# Changing a minibinder against a DUF2849 domain-containing protein

The target was a DUF2849 domain-containing protein from Hyphomicrobiales.

Target sequence: MKVLTANRLKDGEVVYYNHAEGWTPTFAGASIARDTETVETLQKTGAAAAARNEVVDVNLIDVMHDGDDIKPLRLREIIRASGPTTHPQFAR

Starting binder sequence: SKKEIYIKEYERVVRIAKKNGMTKTARNWVFNIQVTLLEFILTGEEKDEKSLKALIKAFLILFELNQ

Computed backbone of the complex, before any changes:
């Protein structure tokens, strides 16, 4: 399972892509890609956003079930999902 | 070593962020560069180096001329 993440260029914020809402600062709001076609769509979305200078460090990250929740596999991505934001009222 | 080079680059990033007043934006970049540096130190993997380079480059472009 994959999630698309990047850093927003204008403010450095960690963002996650949602098919309906676009880039969102919450990991919980991220769209999850479970098949090849959806992964390819996210890849193209990320590449286009980077080409428009909207984001940097575009990555498709691996996620897994943690009970009823979804969490990233890699420590870097766990920390980024739960680290500081520009809006302290949002949980990550 | 490469790790030592990136540690010095991170220290430069922190100095520039401090000169800019450690705004929320500067803190976001420092945080993400720090986390990525730690991952690269632990893994040595090329993908972590690529992420680290991209983040440092973006920060320097945004902040290096705003002193």
């Amino acid at each position: 399972m994959k999630v698309l993440t990047a850093n927003r260029l204008k403010d450095g914020e960690v963002v996650y892509y949602n098919h309906a809402e676009g880039w969102t600062p919450t990991f919980a709001g991220a769209s999850i890609a479970r098949d090849t076609e959806t992964v390819e769509t996210l890849q193209k979305t990320g590449a286009a956003a980077a080409a428009r200078n909207e984001v940097v460090d575009v990555n498709l990250i691996d996620v897994m079930h943690d009970g009823d929740d979804i969490k990233p596999l890699r420590l870097r991505e766990i920390i980024r999902a739960s680290g500081p934001t520009t809006h302290p009222q949002f949980a990550r | 070593s490469k790790k030592e080079i990136y540690i010095k680059e991170y220290e430069r990033v922190v100095r520039i962020a401090k000169k800019n007043g450690m705004t929320k934006t500067a803190r976001n970049w420092v945080f993400n560069i720090q986390v990525t540096l730690l991952e690269f130190i632990l893994t040595g993997e090329e993908k972590d180096e690529k992420s680290l380079k991209a983040l440092i480059k973006a920060f320097l472009i945004l902040f290096e001329l705003n002193q």

All structures and effects here were computed rather than measured, with each outcome drawn from a comparison of predicted interfaces.

## Round 1: F31->L + E39->F + L55->A

Predicted affinity was lower than for the starting design. In binder helix 2, F31 had rested against target I79, R80, G83 and P84, whereas leucine reached only F90. F39 packed on target L75, R76 and I79 but gave up the salt bridge to R74. In helix 3, A55 lost leucine's contacts with target N7 and D57. The whole pose shifted, making the cost hard to apportion.

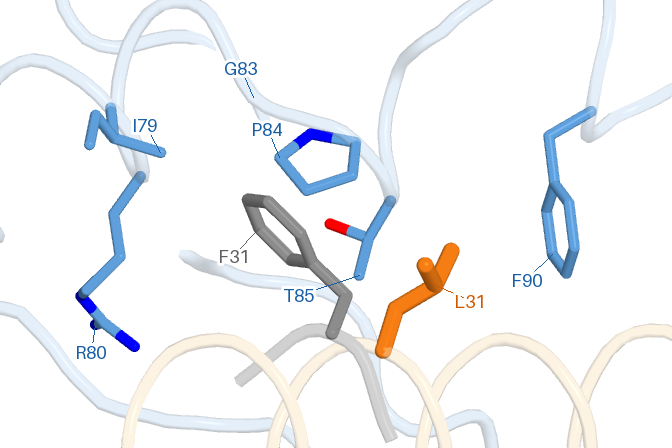
F31->L near target I79, R80 and F90, with the old side chain gray, the new one orange and target residues blue. The close-ups each come from a single predicted structure, whose polar contacts are dashed; the text goes by what most predictions agree on, which may be fewer bonds.

## Round 2: N28->Y + K47->E + S51->T

These changes gave much lower predicted affinity. Binder N28 had hydrogen-bonded to the backbone of target D11, and S51 to target D57, while K47 lay near the like-charged target R74. The variant could not be placed reliably, so its contacts were unknown. Disturbing the small hydrogen-bonding residues may have outweighed any relief of charge repulsion.

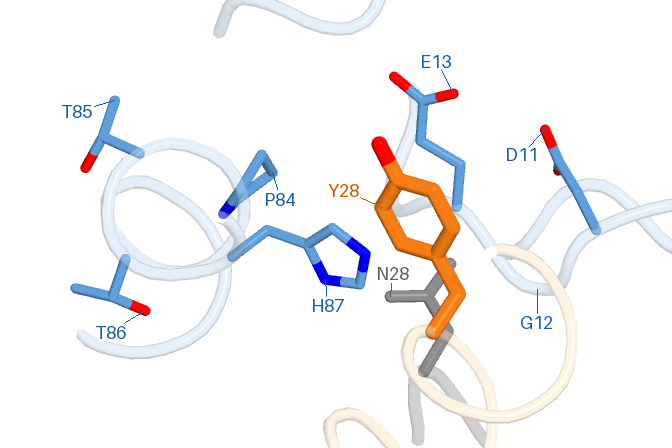
N28->Y beside target D11, G12 and E13.

## Round 3: K24->Y + T25->F + W29->T

Predicted affinity was far lower with this helix 2 trio. Binder Y24 gained a hydrogen bond to target E13, and F25 lay against D11 and G12. However, W29 had covered target N7, L9, G12 and V56, and threonine merely grazed G12. Binder N32 also lost its bond to target N7. The new aromatic rings probably could not make up for the broad tryptophan surface.

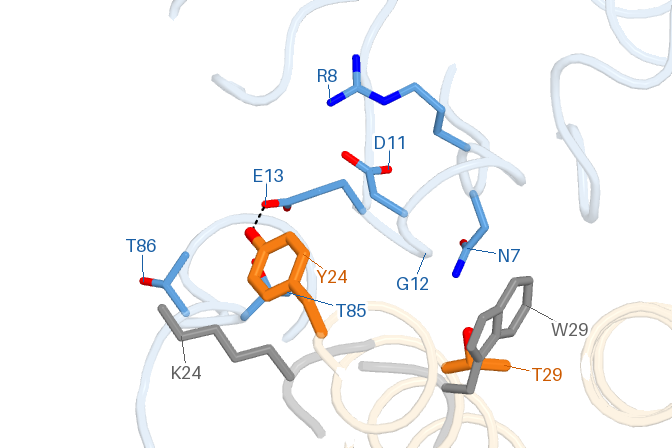
W29->T and K24->Y near target N7, D11, G12 and E13.

## Round 4: Q34->K + E39->D

The pair had higher predicted affinity and became the running best. Binder Q34 had made no lasting contact, but lysine hydrogen-bonded to the backbone of target Q89 and packed on F90. Binder F31, V35 and L38 now met that ring too. The shorter D39 preserved the salt bridge to target R74 and the packing on R76. Engaging F90 plausibly helped, although neither change was tested alone.

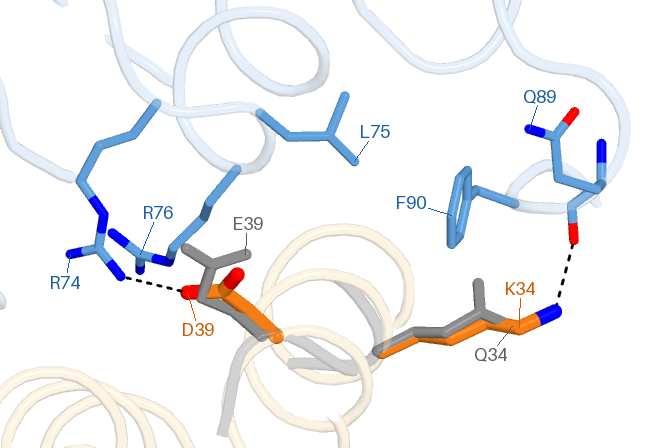
E39->D and Q34->K with target R74, R76, Q89 and F90.

## Round 5: F31->I + L62->Y

Against the new running best, predicted affinity was much lower. Binder I31 retained only target P84 from the patch that phenylalanine had spanned. In helix 3, Y62 lost leucine's contact with target L9. Both replacements could offer nonpolar surface, so shape and reach seemed to matter more than hydrophobicity alone.

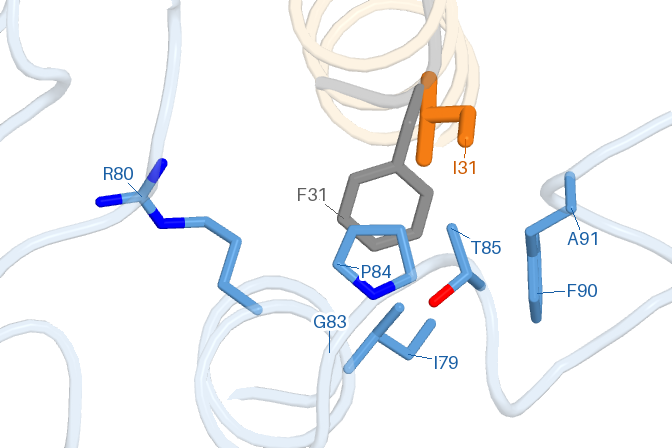
F31->I near target I79, R80, P84 and F90.

## Round 6: W29->F + N32->D

Predicted affinity came out lower. The smaller ring of binder F29 touched target G12 but no longer N7, L9 or V56. D32 kept the hydrogen bond to target N7 and formed a salt bridge with R80, while binder F31 lost contact with that arginine. The charge pair apparently did not repay the lost packing.

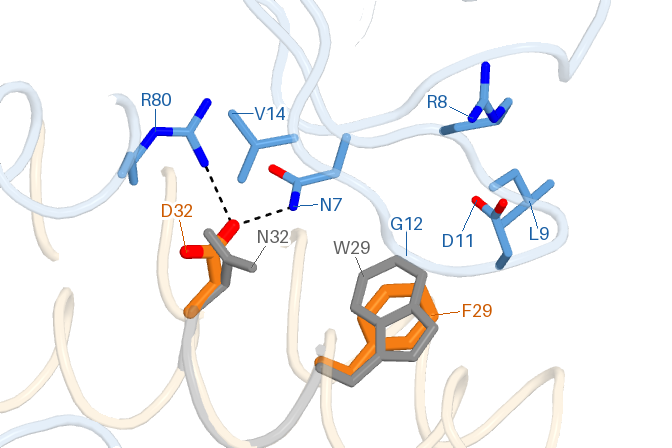
W29->F and N32->D among target N7, L9, G12 and R80.

## Round 7: W29->T + T36->Y + S51->Q

This combination had far lower predicted affinity. It removed the binder's tryptophan again and enlarged two hydrogen-bonding residues: T36, which had bonded to target R76, and S51, the partner of target D57. No dependable binding arrangement emerged. The result resembled round 3, though crowding by tyrosine or glutamine could also have contributed.

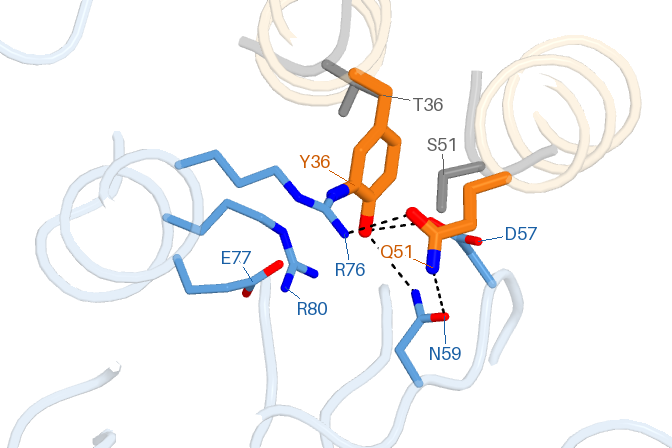
T36->Y and S51->Q near target D57 and R76.

## Round 8: R27->K + K34->I + L55->M

Much lower predicted affinity followed. Neither arginine nor lysine at binder position 27 held a target contact. I34, lacking lysine's length and amino group, lost target Q89 and F90, and binder F31 and V35 also parted from F90. M55 kept target D57 but lost N7. These losses may have added up, though they did not clearly explain so large a drop.

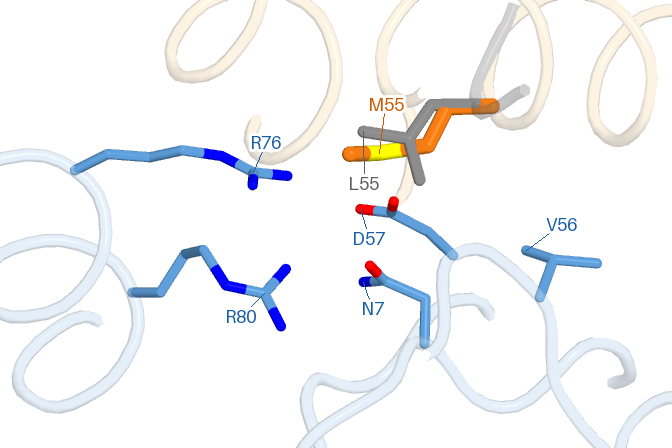
L55->M near target N7, V56 and D57.

## Round 9: N28->D + K47->Y

Here predicted affinity was lower, despite new contacts. Binder Y47 packed on target N59, R74 and R76 and hydrogen-bonded to R76 and E77. Meanwhile, D28 lost asparagine's bonds to target E13 and the D11 backbone, and binder W29 and N32 lost target N7. Aspartate lacks the amide's hydrogen-bond donor and was probably repelled by this acidic stretch.

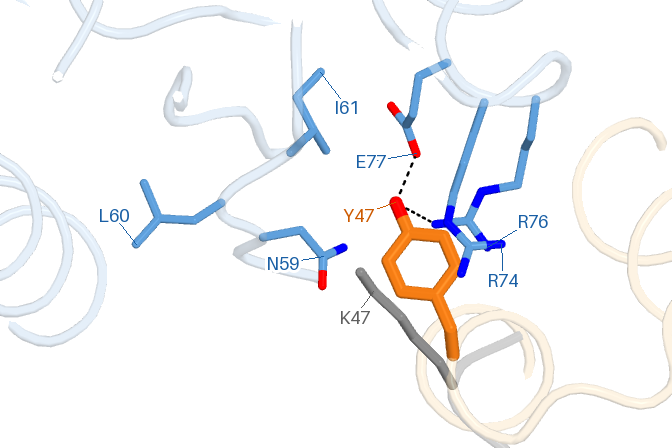
K47->Y with target N59, R74, R76 and E77.

## Round 10: K18->I + L38->M

Predicted affinity was essentially unchanged, and the running best was kept. Binder position 18, in helix 1, made no steady target contact in either form. M38 lost leucine's packing on target F90, binder F31 and K34 left that ring, and K34's bond to target Q89 vanished. These contacts thus seemed dispensable, casting doubt on them as the explanation for round 4.

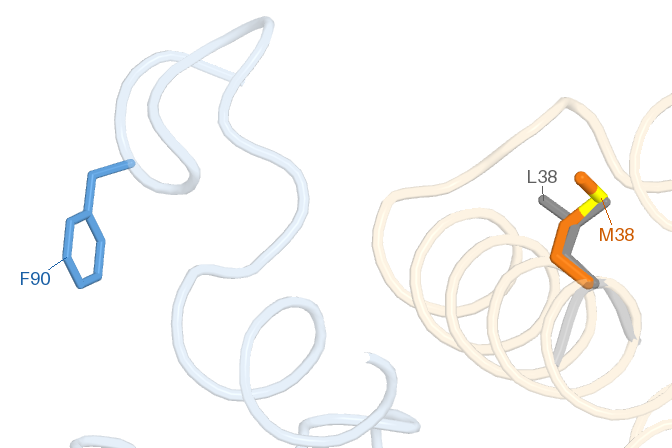
L38->M beside target F90.

## Round 11: N28->R + F31->N + V35->I

The three changes yielded lower predicted affinity. Binder R28 kept the bond to the target D11 backbone and formed a salt bridge with E13. I35 still packed on target R76 and I79, exchanging F90 for R80. The small, polar N31, however, held none of phenylalanine's contacts, the likeliest source of the decline.

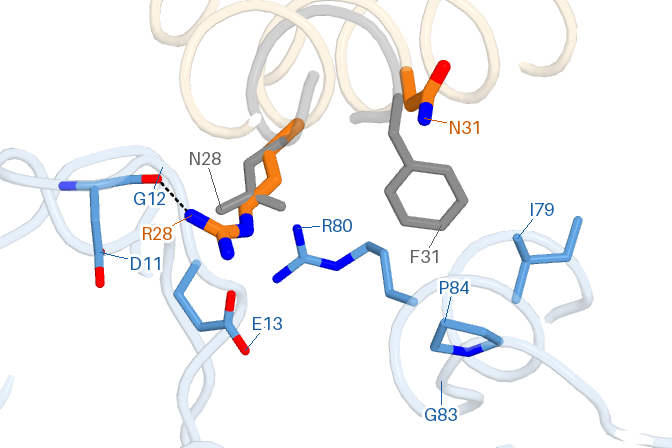
N28->R and F31->N near target D11, E13, I79 and P84.

## Round 12: A54->I + A58->V + L62->Q

Predicted affinity was higher, making this helix 3 variant the running best. Binder A54 had only brushed target D57, whereas isoleucine packed on V56 and D57. V58 kept target V56 and added L9, and Q62 replaced packing on L9 with a hydrogen bond to its backbone.

The branched side chains probably filled space that alanine had left open, though the three contributions could not be separated. The gain came even as binder K34 lost its bond to target Q89 and E45 its salt bridge to target R74.

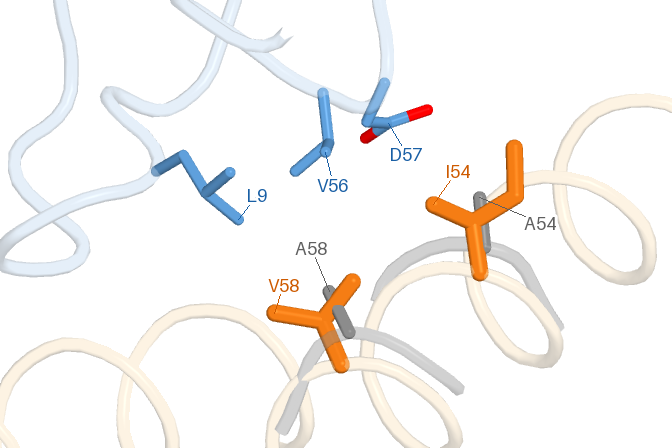
A58->V and A54->I against target L9, V56 and D57.

## Round 13: F31->H + K47->E

Relative to that design, predicted affinity was lower. Binder E47 turned a like-charge encounter with target R74 into a salt bridge. Yet H31 kept only target P84, losing I79, R80 and G83. Histidine's smaller, more polar ring seemed a poor substitute for phenylalanine, and may have masked any benefit from the charge reversal.

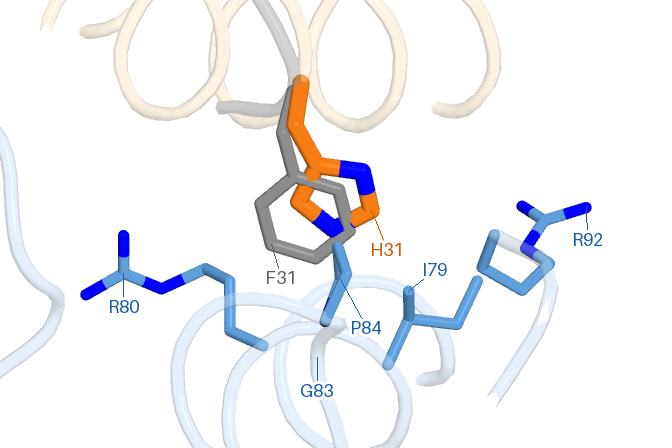
H31 and the original F31, illustrating F31->H near target I79, R80, G83 and P84.

## Round 14: E45->Y + K47->L

With higher predicted affinity, this variant became the running best. In the binder loop before helix 3, E45 had been left with little contact with target R74, whereas tyrosine packed against it. L47 made no lasting target contact but removed a positive charge from beside that arginine. Aromatic packing, relief of repulsion or both could explain the gain.

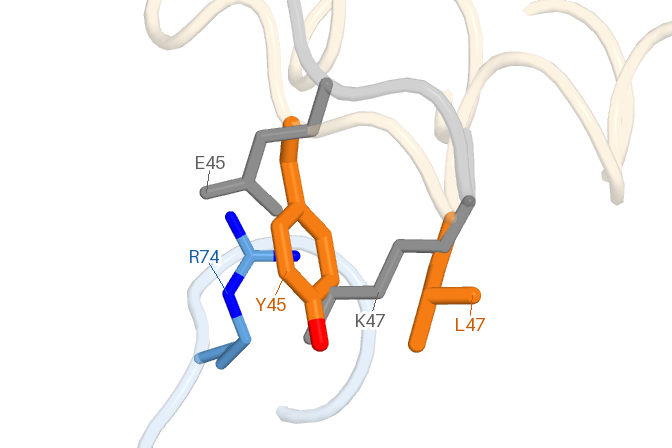
K47->L and E45->Y around target R74.

## Round 15: D48->E + I54->Q

Although these changes looked modest, predicted affinity was far lower. Binder E48 retained the salt bridge to target R74. Q54 still touched target V56 but traded packing on D57 for a hydrogen bond to its backbone, and binder N32 lost its bond to the target G12 backbone. A poorer nonpolar fit was possible, but the contacts hardly accounted for the size of the effect.

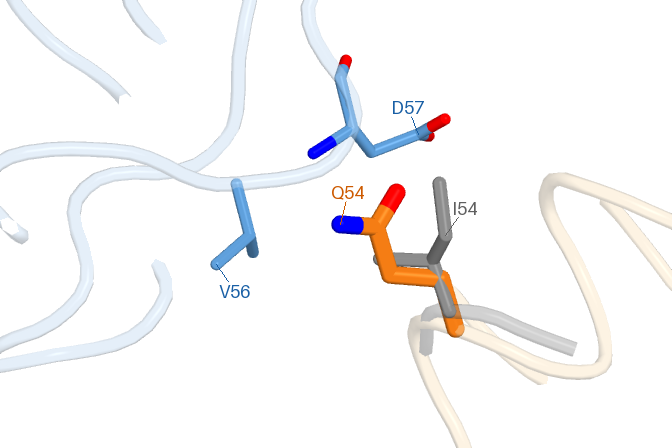
I54->Q beside target V56 and D57.

## Round 16: K24->N + D39->Y + I54->R

Predicted affinity was again much lower. In the running best, binder K24 formed a salt bridge with target E13, D39 formed one with target R74, and I54 packed on target V56 and D57. The variant's placement was too uncertain to interpret. Removing two charge pairs while putting a long, charged residue at a packing position was a plausible cause.

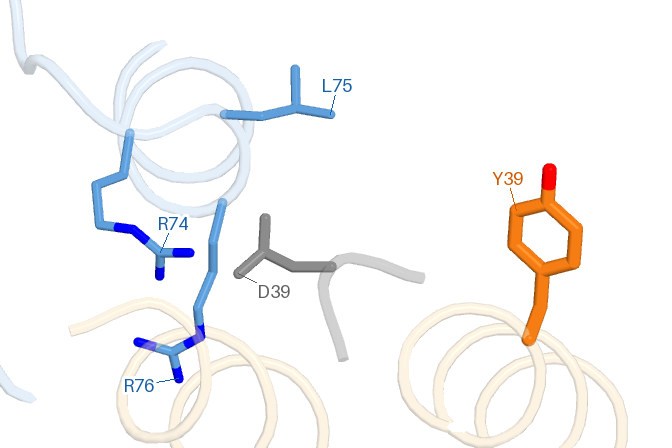
D39->Y near target R74, L75 and R76, with the variant laid onto the earlier design's pose.

## Round 17: R27->D + N28->W

The outcome was far lower predicted affinity. Binder R27 had only skimmed target A91, but N28 had hydrogen-bonded to target E13 and the D11 backbone. As with tyrosine at position 28, no trustworthy pose was found. Tryptophan may have been too bulky, or D27 may have been unwelcome near the target's acidic residues.

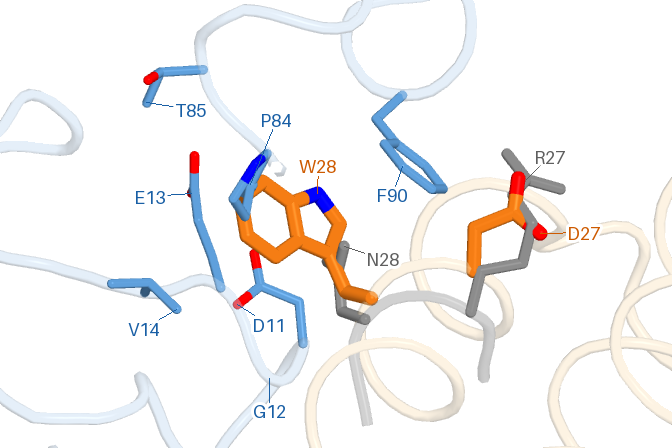
N28->W and R27->D near target D11, G12, E13 and P84.

## Round 18: N32->Y + D48->K

This pair left predicted affinity much lower. Binder Y32 packed on target V14, R80 and P84 but surrendered asparagine's hydrogen bonds to N7, R80 and the G12 backbone. K48 exchanged a salt bridge with target R74 for a like-charge approach to R76, and binder D39 lost its R74 bridge too. Both polar networks were disrupted, and each loss probably contributed.

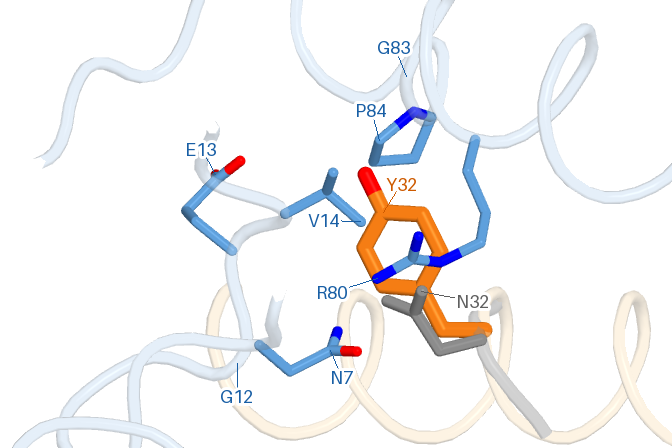
N32->Y among target N7, V14, R80 and P84.

## Round 19: N28->Q + V58->F

Predicted affinity was far lower than for the running best. Binder Q28, one methylene longer than asparagine, still touched target G12 and E13 but lost the hydrogen bonds to D11 and E13. F58 lost valine's contact with target V56. Both sites appeared sensitive to size, even when the chemical class was preserved.

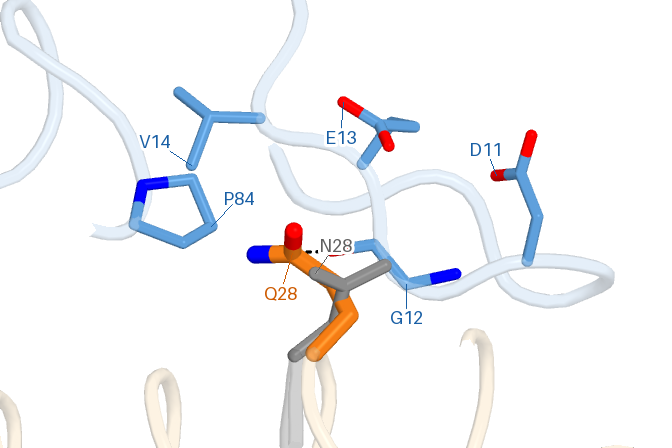
N28->Q beside target D11, G12 and E13.

## The overall best design

The round 14 design was the best overall, with much higher predicted affinity than the start and a confidently modelled interface. It carried Q34->K + E39->D + E45->Y + K47->L + A54->I + A58->V + L62->Q.

Final binder sequence: SKKEIYIKEYERVVRIAKKNGMTKTARNWVFNIKVTLLDFILTGYELDEKSLKILIKVFLIQFELNQ

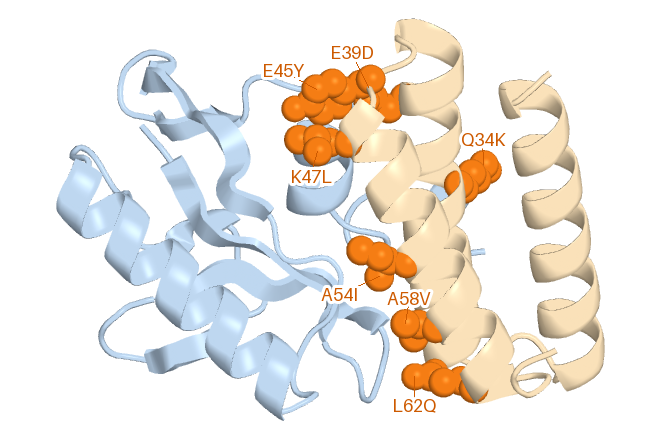
The final complex, with the target pale blue, the binder pale orange and side chains differing from the start as orange spheres.

## What this target wants from a binder

Because changes came in groups, these preferences are inferences. In binder helix 2, the predictions favored W29 over target N7, L9, G12 and V56, and F31 over target I79, R80, G83 and P84. Beside these rings, they favored asparagines at 28 and 32, whose compact amides bonded to target D11 and E13, and to N7, G12 and R80, respectively. Every variant replacing one of these four had lower predicted affinity.

Around target R74 and R76, the predictions favored short acidic residues at binder positions 39 and 48, tyrosine at 45 and an uncharged leucine at 47. In helix 3, they favored branched, nonpolar I54 and V58 against target V56, with Q62 bonding to the target L9 backbone. Binder K24, V35, T36 and S51 supplied supporting contacts, while those of K34 and L38 seemed optional.

The predictions argued against shrinking the aromatics at binder positions 29 and 31, placing bulky rings at 28, 32, 39 or 58, making 54 polar, or setting like charges together. New salt bridges and hydrogen bonds did not rescue variants that had lost the central packing.